Engineer: Which surface of the archaeal DNA/RNA-binding protein Alba does this nanobody cover?

Analyst: A largely helical face, where leucine and methionine side chains lie among polar ones, along with a nearby strand and loop. Every structure and change in binding here is computed by a model that judges predicted interfaces, and none is measured.

Engineer: The target sequence is: MSAQPSSIYIGKKPLLNYVLAAMINFNSGVDTVILKARGNMIGKAVDVARMVIERMLNTVKIEDIKIDSEFIEQEGGGKRRVSTIEITLKHELA

The starting nanobody is: QVQLVESGGGLVQAGGSLRLSCAASGSGFSIKHMGWYRQAPGKQRELVAVIFSDGAPMYADSVEGRSTISSDNAKNTVYLQLSSLKPEDTAVYYCNAVVTLYSRPHYVYQYWGQGTQVTVSS

The two are predicted to dock like this:
């Protein structure tokens, strides 16, 4: 296997940092990058995906979008659900 | 492949203005965006502003409202007008270009200038 998907976890850094990180991963020879975010970072992950495709390389496509949830432990023993997203970007080299 | 030449830095008093320019030269490339980053002593390099090839700008919060980025795409040149300068704007400002190369059109590459010093005295 010559290439494996890379994951980018979306956090507090500027939007452009994540866009460029995705492009660096594609430059390294992977054809698939997965943007992962949860909670209030989900909108930012969508913005990263859009910017990669619209502003950087139009040969990148959204292959899949997975929306889900996960439980996190709360103080006092309870659980709270948080929304998650995984946006799979595929570099389609013709 | 790509060379970046910055100009316009210097010493300015607080409240003043400077205009930075950066020209990309060379052959075999297409610009995706250009802009500036800055690095103050003891700090990490940070984004200041970029402009995409369609003319859309993006600004860091620290300079929003005090800066204007513009481009002349025919000359592969970008301009940054900084106004209402503060001592905390003192830094080396680096031109950045993100391009695709004709030989590798599905990949992006970053190029950096040598930097131009901006010093804001109070």
């Amino acid at each position: 296997m010559s290439a494996q998907p890379s994951s980018i976890y979306i956090g507090k850094k500027p939007l452009l940092n994540y866009v460029l990180a995705a492009m660096i991963n594609f430059n390294s020879g992977v054809d698939t990058v997965i943007l992962k975010a949860r909670g209030n970072m989900i909108g930012k992950a969508v913005d990263v995906a859009r910017m990669v495709i619209e502003r950087m390389l139009n040969t990148v496509k959204i292959e899949d979008i997975k929306i889900d949830s996960e439980f996190i432990e709360q103080e006092g023993g309870g659980k709270r659900r948080v929304s998650t997203i995984e946006i799979t970007l595929k570099h389609e080299l013709a | 492949q790509v060379q970046l030449v910055e100009s316009g830095g210097g010493l300015v008093q607080a409240g003043g203005s400077l205009r930075l320019s950066c020209a990309a030269s060379g052959s075999g490339f297409s610009i995706k965006h250009m802009g500036w980053y800055r690095q103050a002593p003891g700090k990490q390099r940070e984004l200041v502003a970029v402009i995409f090839s369609d003319g859309a700008p993006m600004y860091a919060d620290s300079v929003e409202g005090r800066s204007t980025i513009s481009s002349d795409n025919a000359k592969n040149t970008v301009y940054l007008q900084l106004s209402s300068l503060k001592p905390e704007d003192t830094a080396v400002y680096y031109c950045n270009a993100v391009v695709t190369l004709y030989s590798r059109p599905h990949y992006v590459y970053q190029y950096w200038g040598q930097g131009t010093q901006v010093t804001v005295s109070s």

Numbering runs sequentially along each chain, with no antibody scheme. The best design so far is our reference, beginning with this one. What does the binder mutant F52N/D54N do?

Analyst: Computed binding goes down sharply. In the reference, CDR2 uses F52 to lie against the target's M51 and R55, and D54 to form a salt bridge with R55. Asparagines remove both the aromatic surface and the negative charge. The mutant has no reliable pose, and either loss could be responsible.

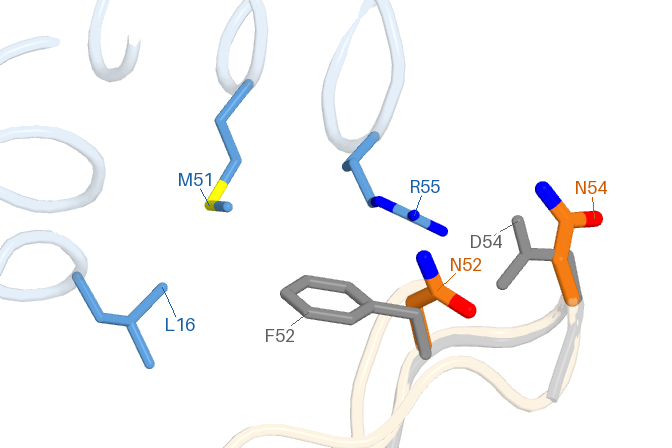
F52N/D54N is laid onto the reference pose near target L16, M51 and R55, with old side chains gray, new ones orange and target residues blue. In every panel, a dashed line is a polar contact in that particular model; the discussion ignores those that don't recur across predictions.

Engineer: What about Y107F, in CDR3?

Analyst: Predicted affinity is essentially unchanged. Tyrosine and phenylalanine both rest against the target's N27, which suggests that the hydroxyl contributes little. The substitution is not carried forward.

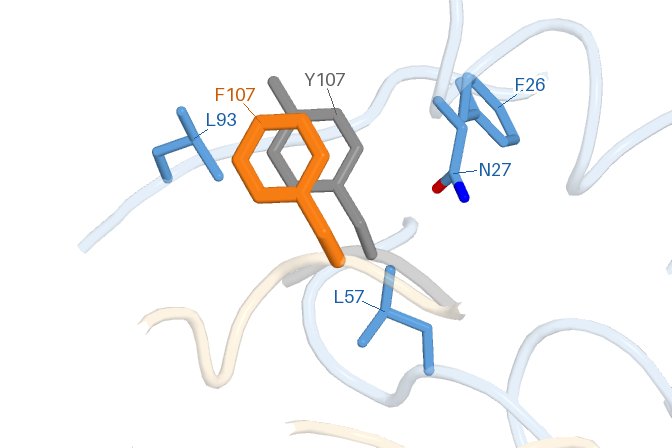
Y107F is shown with target F26, N27, L57 and L93.

Engineer: And F52Q/Y107A?

Analyst: That pair is expected to hurt badly. It takes away the ring against target M51 and R55 and the ring against target N27, and the model cannot place the mutant with confidence. Flexible, polar glutamine and tiny alanine are probably poor replacements for those broad surfaces, though their separate effects are unknown.

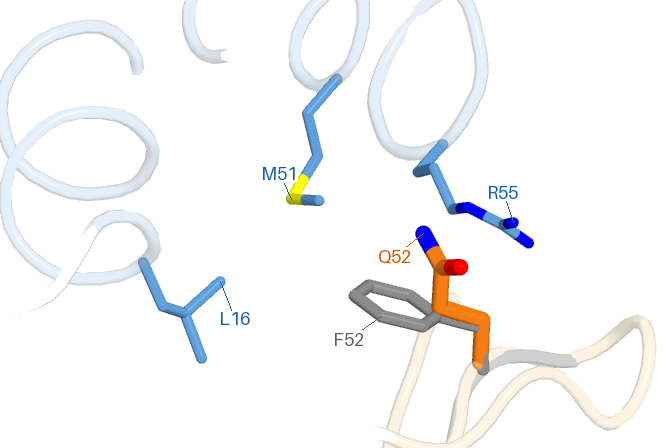
F52Q is laid onto the reference pose beside target L16, M51 and R55.

Engineer: How does K32Y/D54Y fare?

Analyst: Predicted affinity decreases steeply. K32, in CDR1, normally touches the target's M56 and hydrogen-bonds to its backbone, while D54 pairs with target R55. Tyrosine has neither lysine's flexible reach nor aspartate's charge, so both polar links may be lost. No dependable pose emerges to check that.

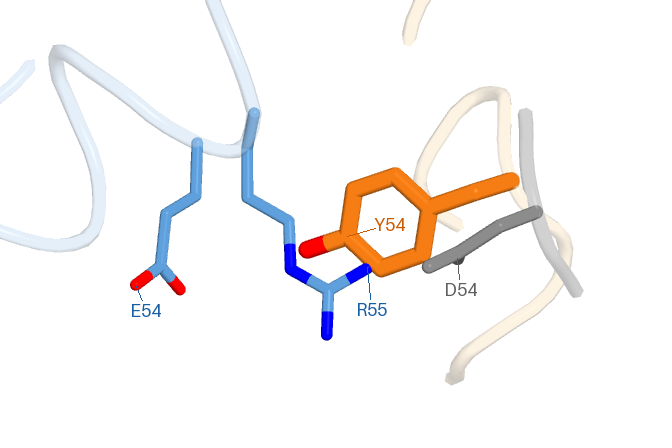
D54Y is overlaid on the reference pose near target E54 and R55.

Engineer: Suppose we take K32Q by itself.

Analyst: Computed binding falls a long way, and here a single substitution is responsible. Glutamine can donate a hydrogen bond, but it is shorter than lysine and uncharged. With the pose uncertain, I can only infer that length or charge matters for engaging the backbone of target M56.

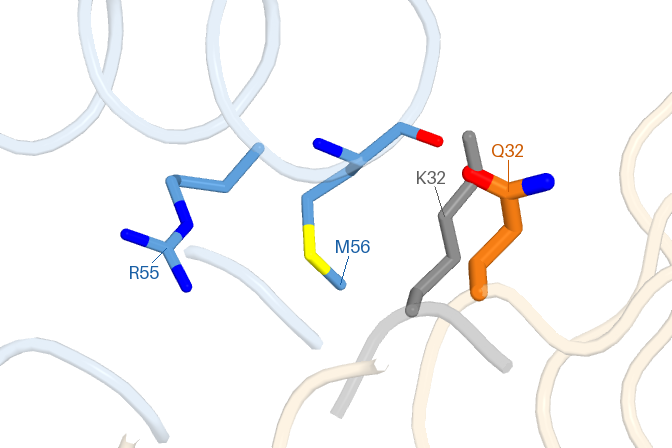
K32Q appears with target R55 and M56.

Engineer: What happens with D54G/V98I?

Analyst: There is a large decrease in predicted affinity, and no convincing placement on the target. Glycine removes the side chain that pairs with target R55 and may loosen CDR2. Isoleucine adds bulk where V98, in CDR3, already meets target L20. Lost charge and crowding are both plausible causes.

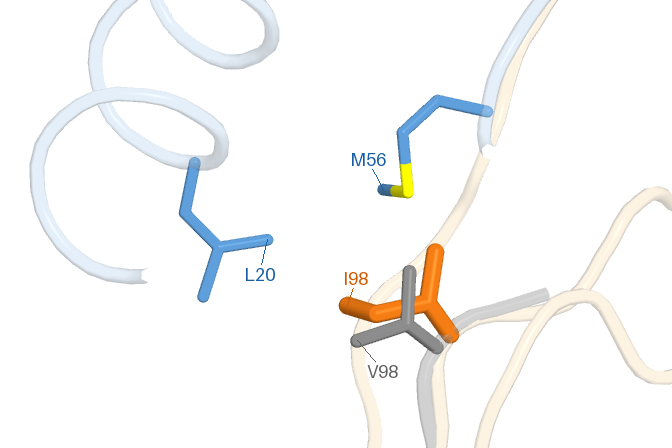
V98I is laid onto the reference pose next to target L20 and M56.

Engineer: And if D54Y is paired with V108F?

Analyst: Computed binding goes far down. V108, in CDR3, touches the target's M23, and its backbone hydrogen-bonds to target N27. A bulky ring could push that backbone out of position, but the mutant also gives up the salt bridge to target R55. Its pose is too doubtful to separate these explanations.

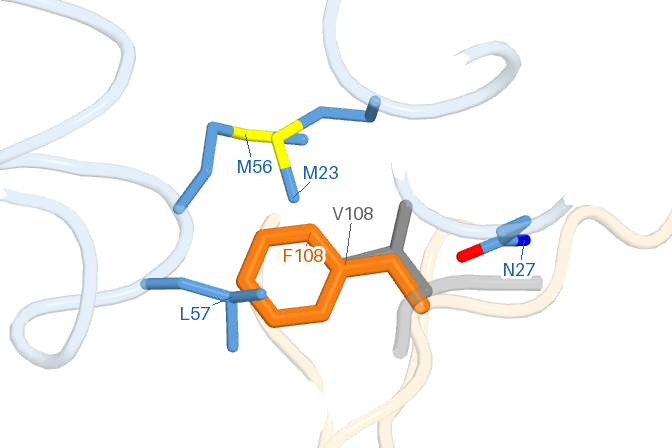
V108F is superimposed on the reference pose among target M23, N27, M56 and L57.

Engineer: What is the prediction for K32Y/A56E?

Analyst: These substitutions are expected to hurt a great deal. The binder's A56, in CDR2, only grazes target R55. A glutamate there could in principle pair with the arginine, but no trustworthy pose shows it doing so. Losing lysine's link to target M56 may be enough to explain the drop, so we learn little about the glutamate.

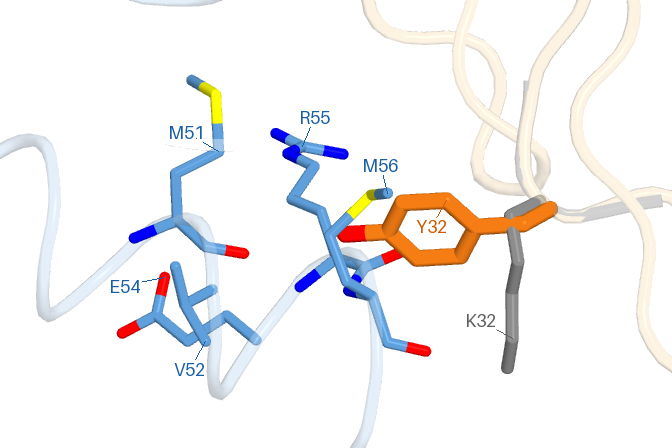
K32Y is laid onto the reference pose near target M51, V52, E54, R55 and M56.

Engineer: How about K32Y/Y107I?

Analyst: Predicted affinity decreases greatly, and the binding arrangement is unresolved. The lysine that bonds to target M56 is gone, and a branched side chain replaces the flat ring against target N27. The drop fits a need for lysine, although isoleucine may add a cost of its own.

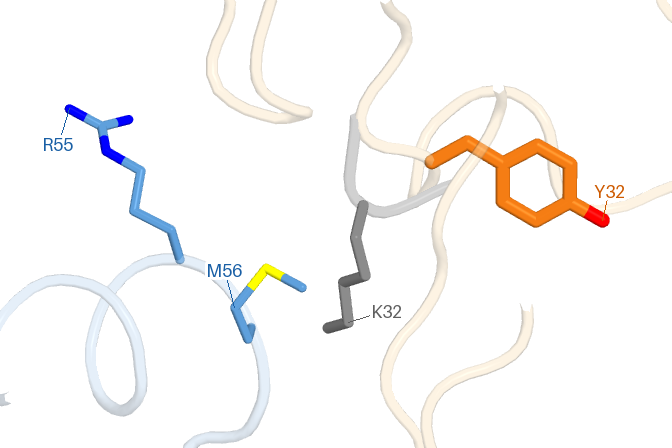
K32Y is overlaid on the reference pose beside target R55 and M56.

Engineer: What does V50T/F52L do in CDR2?

Analyst: Computed binding goes down. V50 sits against the target's L16, and threonine keeps its shape while bringing a hydroxyl to a nonpolar contact. Leucine remains hydrophobic but lacks the flat face that F52 offers target M51 and R55. Either could loosen the fit, and the mutant's pose is uncertain.

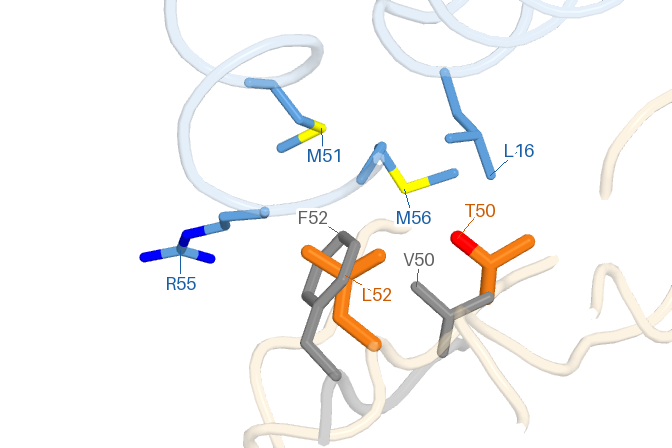
V50T and F52L are shown with target L16, M51, R55 and M56.

Engineer: Consider F52E/V108D.

Analyst: A severe loss in computed binding follows, with no credible pose. Both substitutions put a negative charge where a hydrophobic side chain meets a target methionine, M51 for F52 and M23 for V108. Stripping water from a carboxylate is costly, and nearby target R55 apparently cannot compensate.

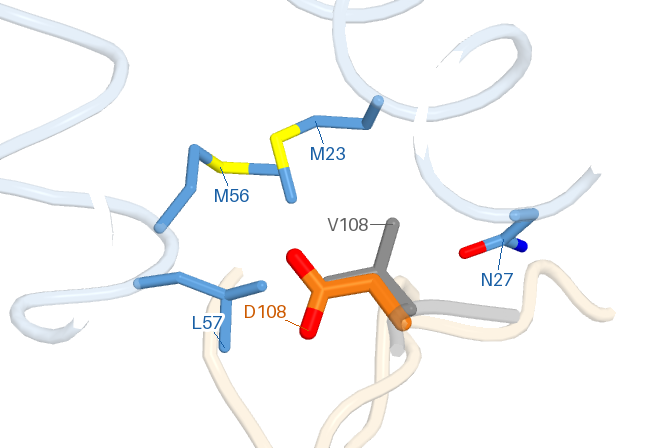
V108D is laid onto the reference pose near target M23, N27, M56 and L57.

Engineer: Where does V98I/Y107T land?

Analyst: It is expected to hurt. Isoleucine enlarges the side chain facing target L20, while threonine offers target N27 much less surface than tyrosine. The model finds no clear position for this mutant, so crowding at one site and a gap at the other remain guesses.

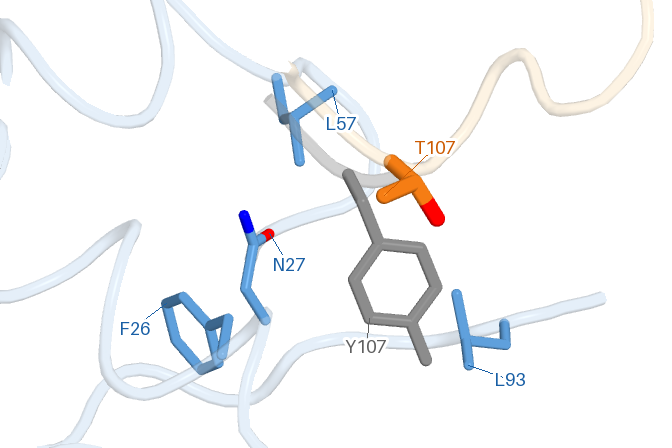
Y107T is superimposed on the reference pose with target F26, N27, L57 and L93.

Engineer: And F52E/V108R?

Analyst: Predicted affinity decreases by a wide margin. A long, positive side chain replaces the valine against target M23, and glutamate replaces the ring against target M51 and R55. The pose is again unreliable. Since F52E accompanies both V108D and V108R, neither mutant isolates the effect of charge at binder position 108.

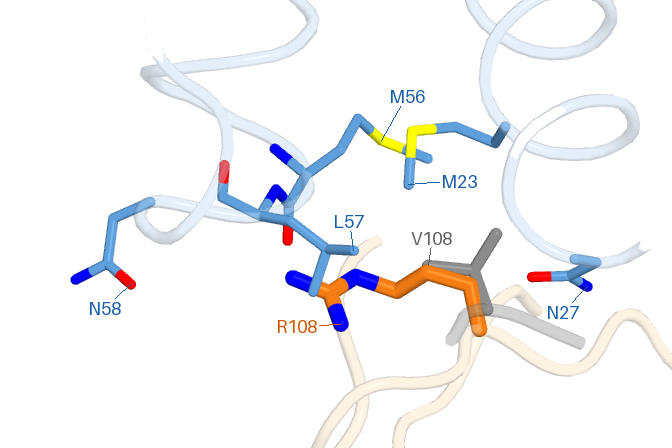
V108R is laid onto the reference pose among target M23, N27, M56, L57 and N58.

Engineer: What comes of F52L/Y107F?

Analyst: Computed binding goes down, and the placement is in doubt. Y107F alone keeps its contact with target N27 and makes no real difference, so F52L is the likelier cause. Target M51 and R55 seem to prefer an aromatic ring. Both leucine mutants lose less than those with polar residues at binder position 52, hinting that hydrophobicity supplies part of what is needed.

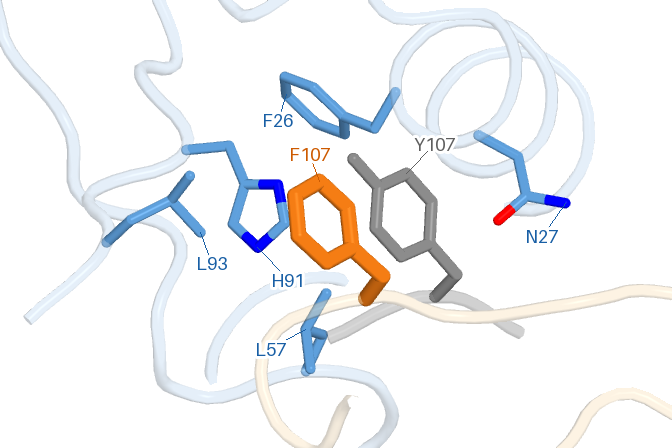
Y107F appears beside target F26, N27, L57, H91 and L93.

Engineer: What about V98P alone?

Analyst: This substitution is expected to hurt considerably. Valine provides a compact contact with target L20. Proline is also nonpolar, but it restricts the backbone and removes an amide hydrogen, which could distort the base of CDR3. There is no reliable pose to confirm that.

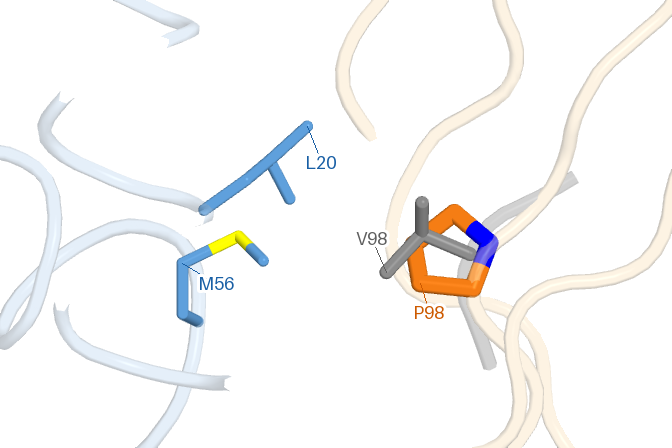
V98P is overlaid on the reference pose near target L20 and M56.

Engineer: How does H33F/Y107F compare?

Analyst: Predicted affinity increases. H33, in CDR1, touches the target's L16 and M56, and phenylalanine keeps those contacts while also reaching target L20. A fully nonpolar ring plausibly suits this patch better than histidine does. F107 still rests on target N27, and since Y107F alone is neutral, H33F probably supplies the gain. Both substitutions go into the new reference.

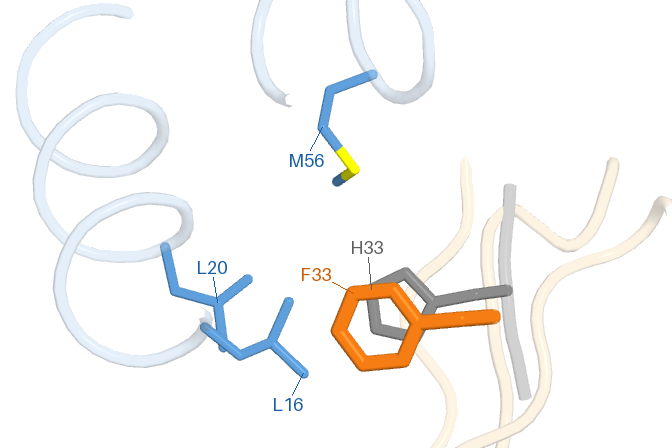
H33F is shown with target L16, L20 and M56.

Engineer: What does V108I do on that background?

Analyst: Computed binding goes up. In the current reference, V108 touches target M23 and M56, and its backbone bonds to target N27. Isoleucine keeps the M23 contact and the hydrogen bond but no longer touches M56, so the contacts don't explain the gain. A slightly larger branched side chain may simply fit better against M23. V108I joins the reference.

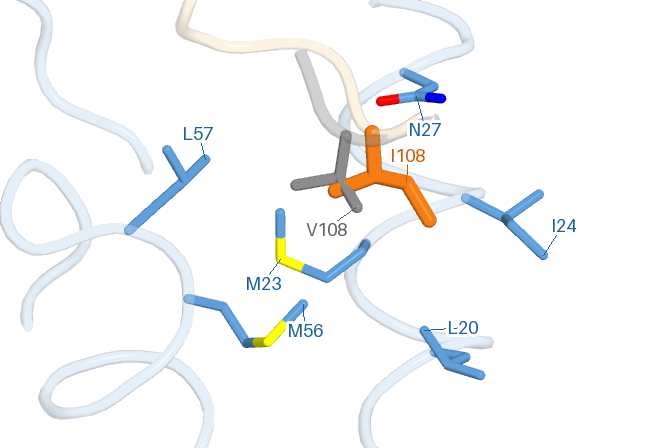
V108I is shown among target L20, M23, I24, N27, M56 and L57.

Engineer: And A56Y/H106Y?

Analyst: Together they are expected to help. In CDR2, the binder's Y56 lies against target R55, which alanine hardly reaches, and aromatic rings often pair well with arginine. In CDR3, H106 touches target H91 and L93, whereas Y106 keeps H91 and trades L93 for the loop residue L57. The binder's M58 also gains a contact with target L15. Neither substitution can be credited alone, and both are kept.

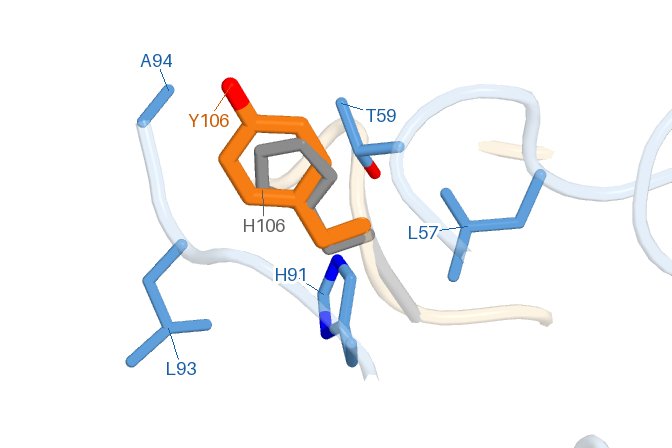
H106Y appears with target L57, T59, H91, L93 and A94.

Engineer: Which design is best overall?

Analyst: The one carrying H33F/A56Y/H106Y/Y107F/V108I. Its predicted affinity is far higher than that of the starting nanobody, though the modelled interface is only moderately certain.

Its sequence is: QVQLVESGGGLVQAGGSLRLSCAASGSGFSIKFMGWYRQAPGKQRELVAVIFSDGYPMYADSVEGRSTISSDNAKNTVYLQLSSLKPEDTAVYYCNAVVTLYSRPYFIYQYWGQGTQVTVSS

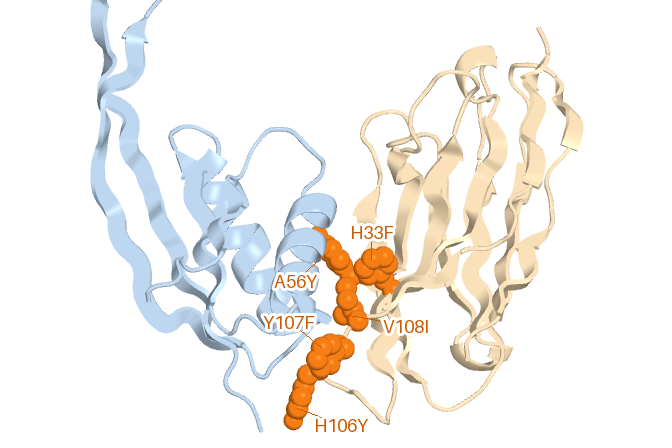
The whole final complex is shown with the target pale blue, the binder pale orange and the side chains that differ from the start as orange spheres.

Engineer: So what does this target want from a binder?

Analyst: The predictions favor nonpolar cover for its helical face, held by specific polar links. The binder's F33, V50, V98 and M58 cover the target's L15, L16, L20, M51 and M56 between them. Phenylalanine appears preferable to histidine at binder position 33. At binder position 108, isoleucine is favored over valine against target M23, with the backbone still bonded to target N27.

The predictions also favor lysine at binder position 32, reaching the backbone of target M56. Target R55 is best served by the binder's acidic D54 and aromatic F52 and Y56, although those positions only ever change alongside others. In CDR3, Y106 meets target L57 and H91, and either tyrosine or phenylalanine suits position 107 against target N27.

The clearest things to avoid in the binder are glutamine in place of K32 and proline in place of V98. On evidence from paired substitutions, the predictions also disfavor tyrosine at 32, losing the charge at 54, losing the ring at 52 or 107, and putting polar or charged side chains against the target's leucines and methionines.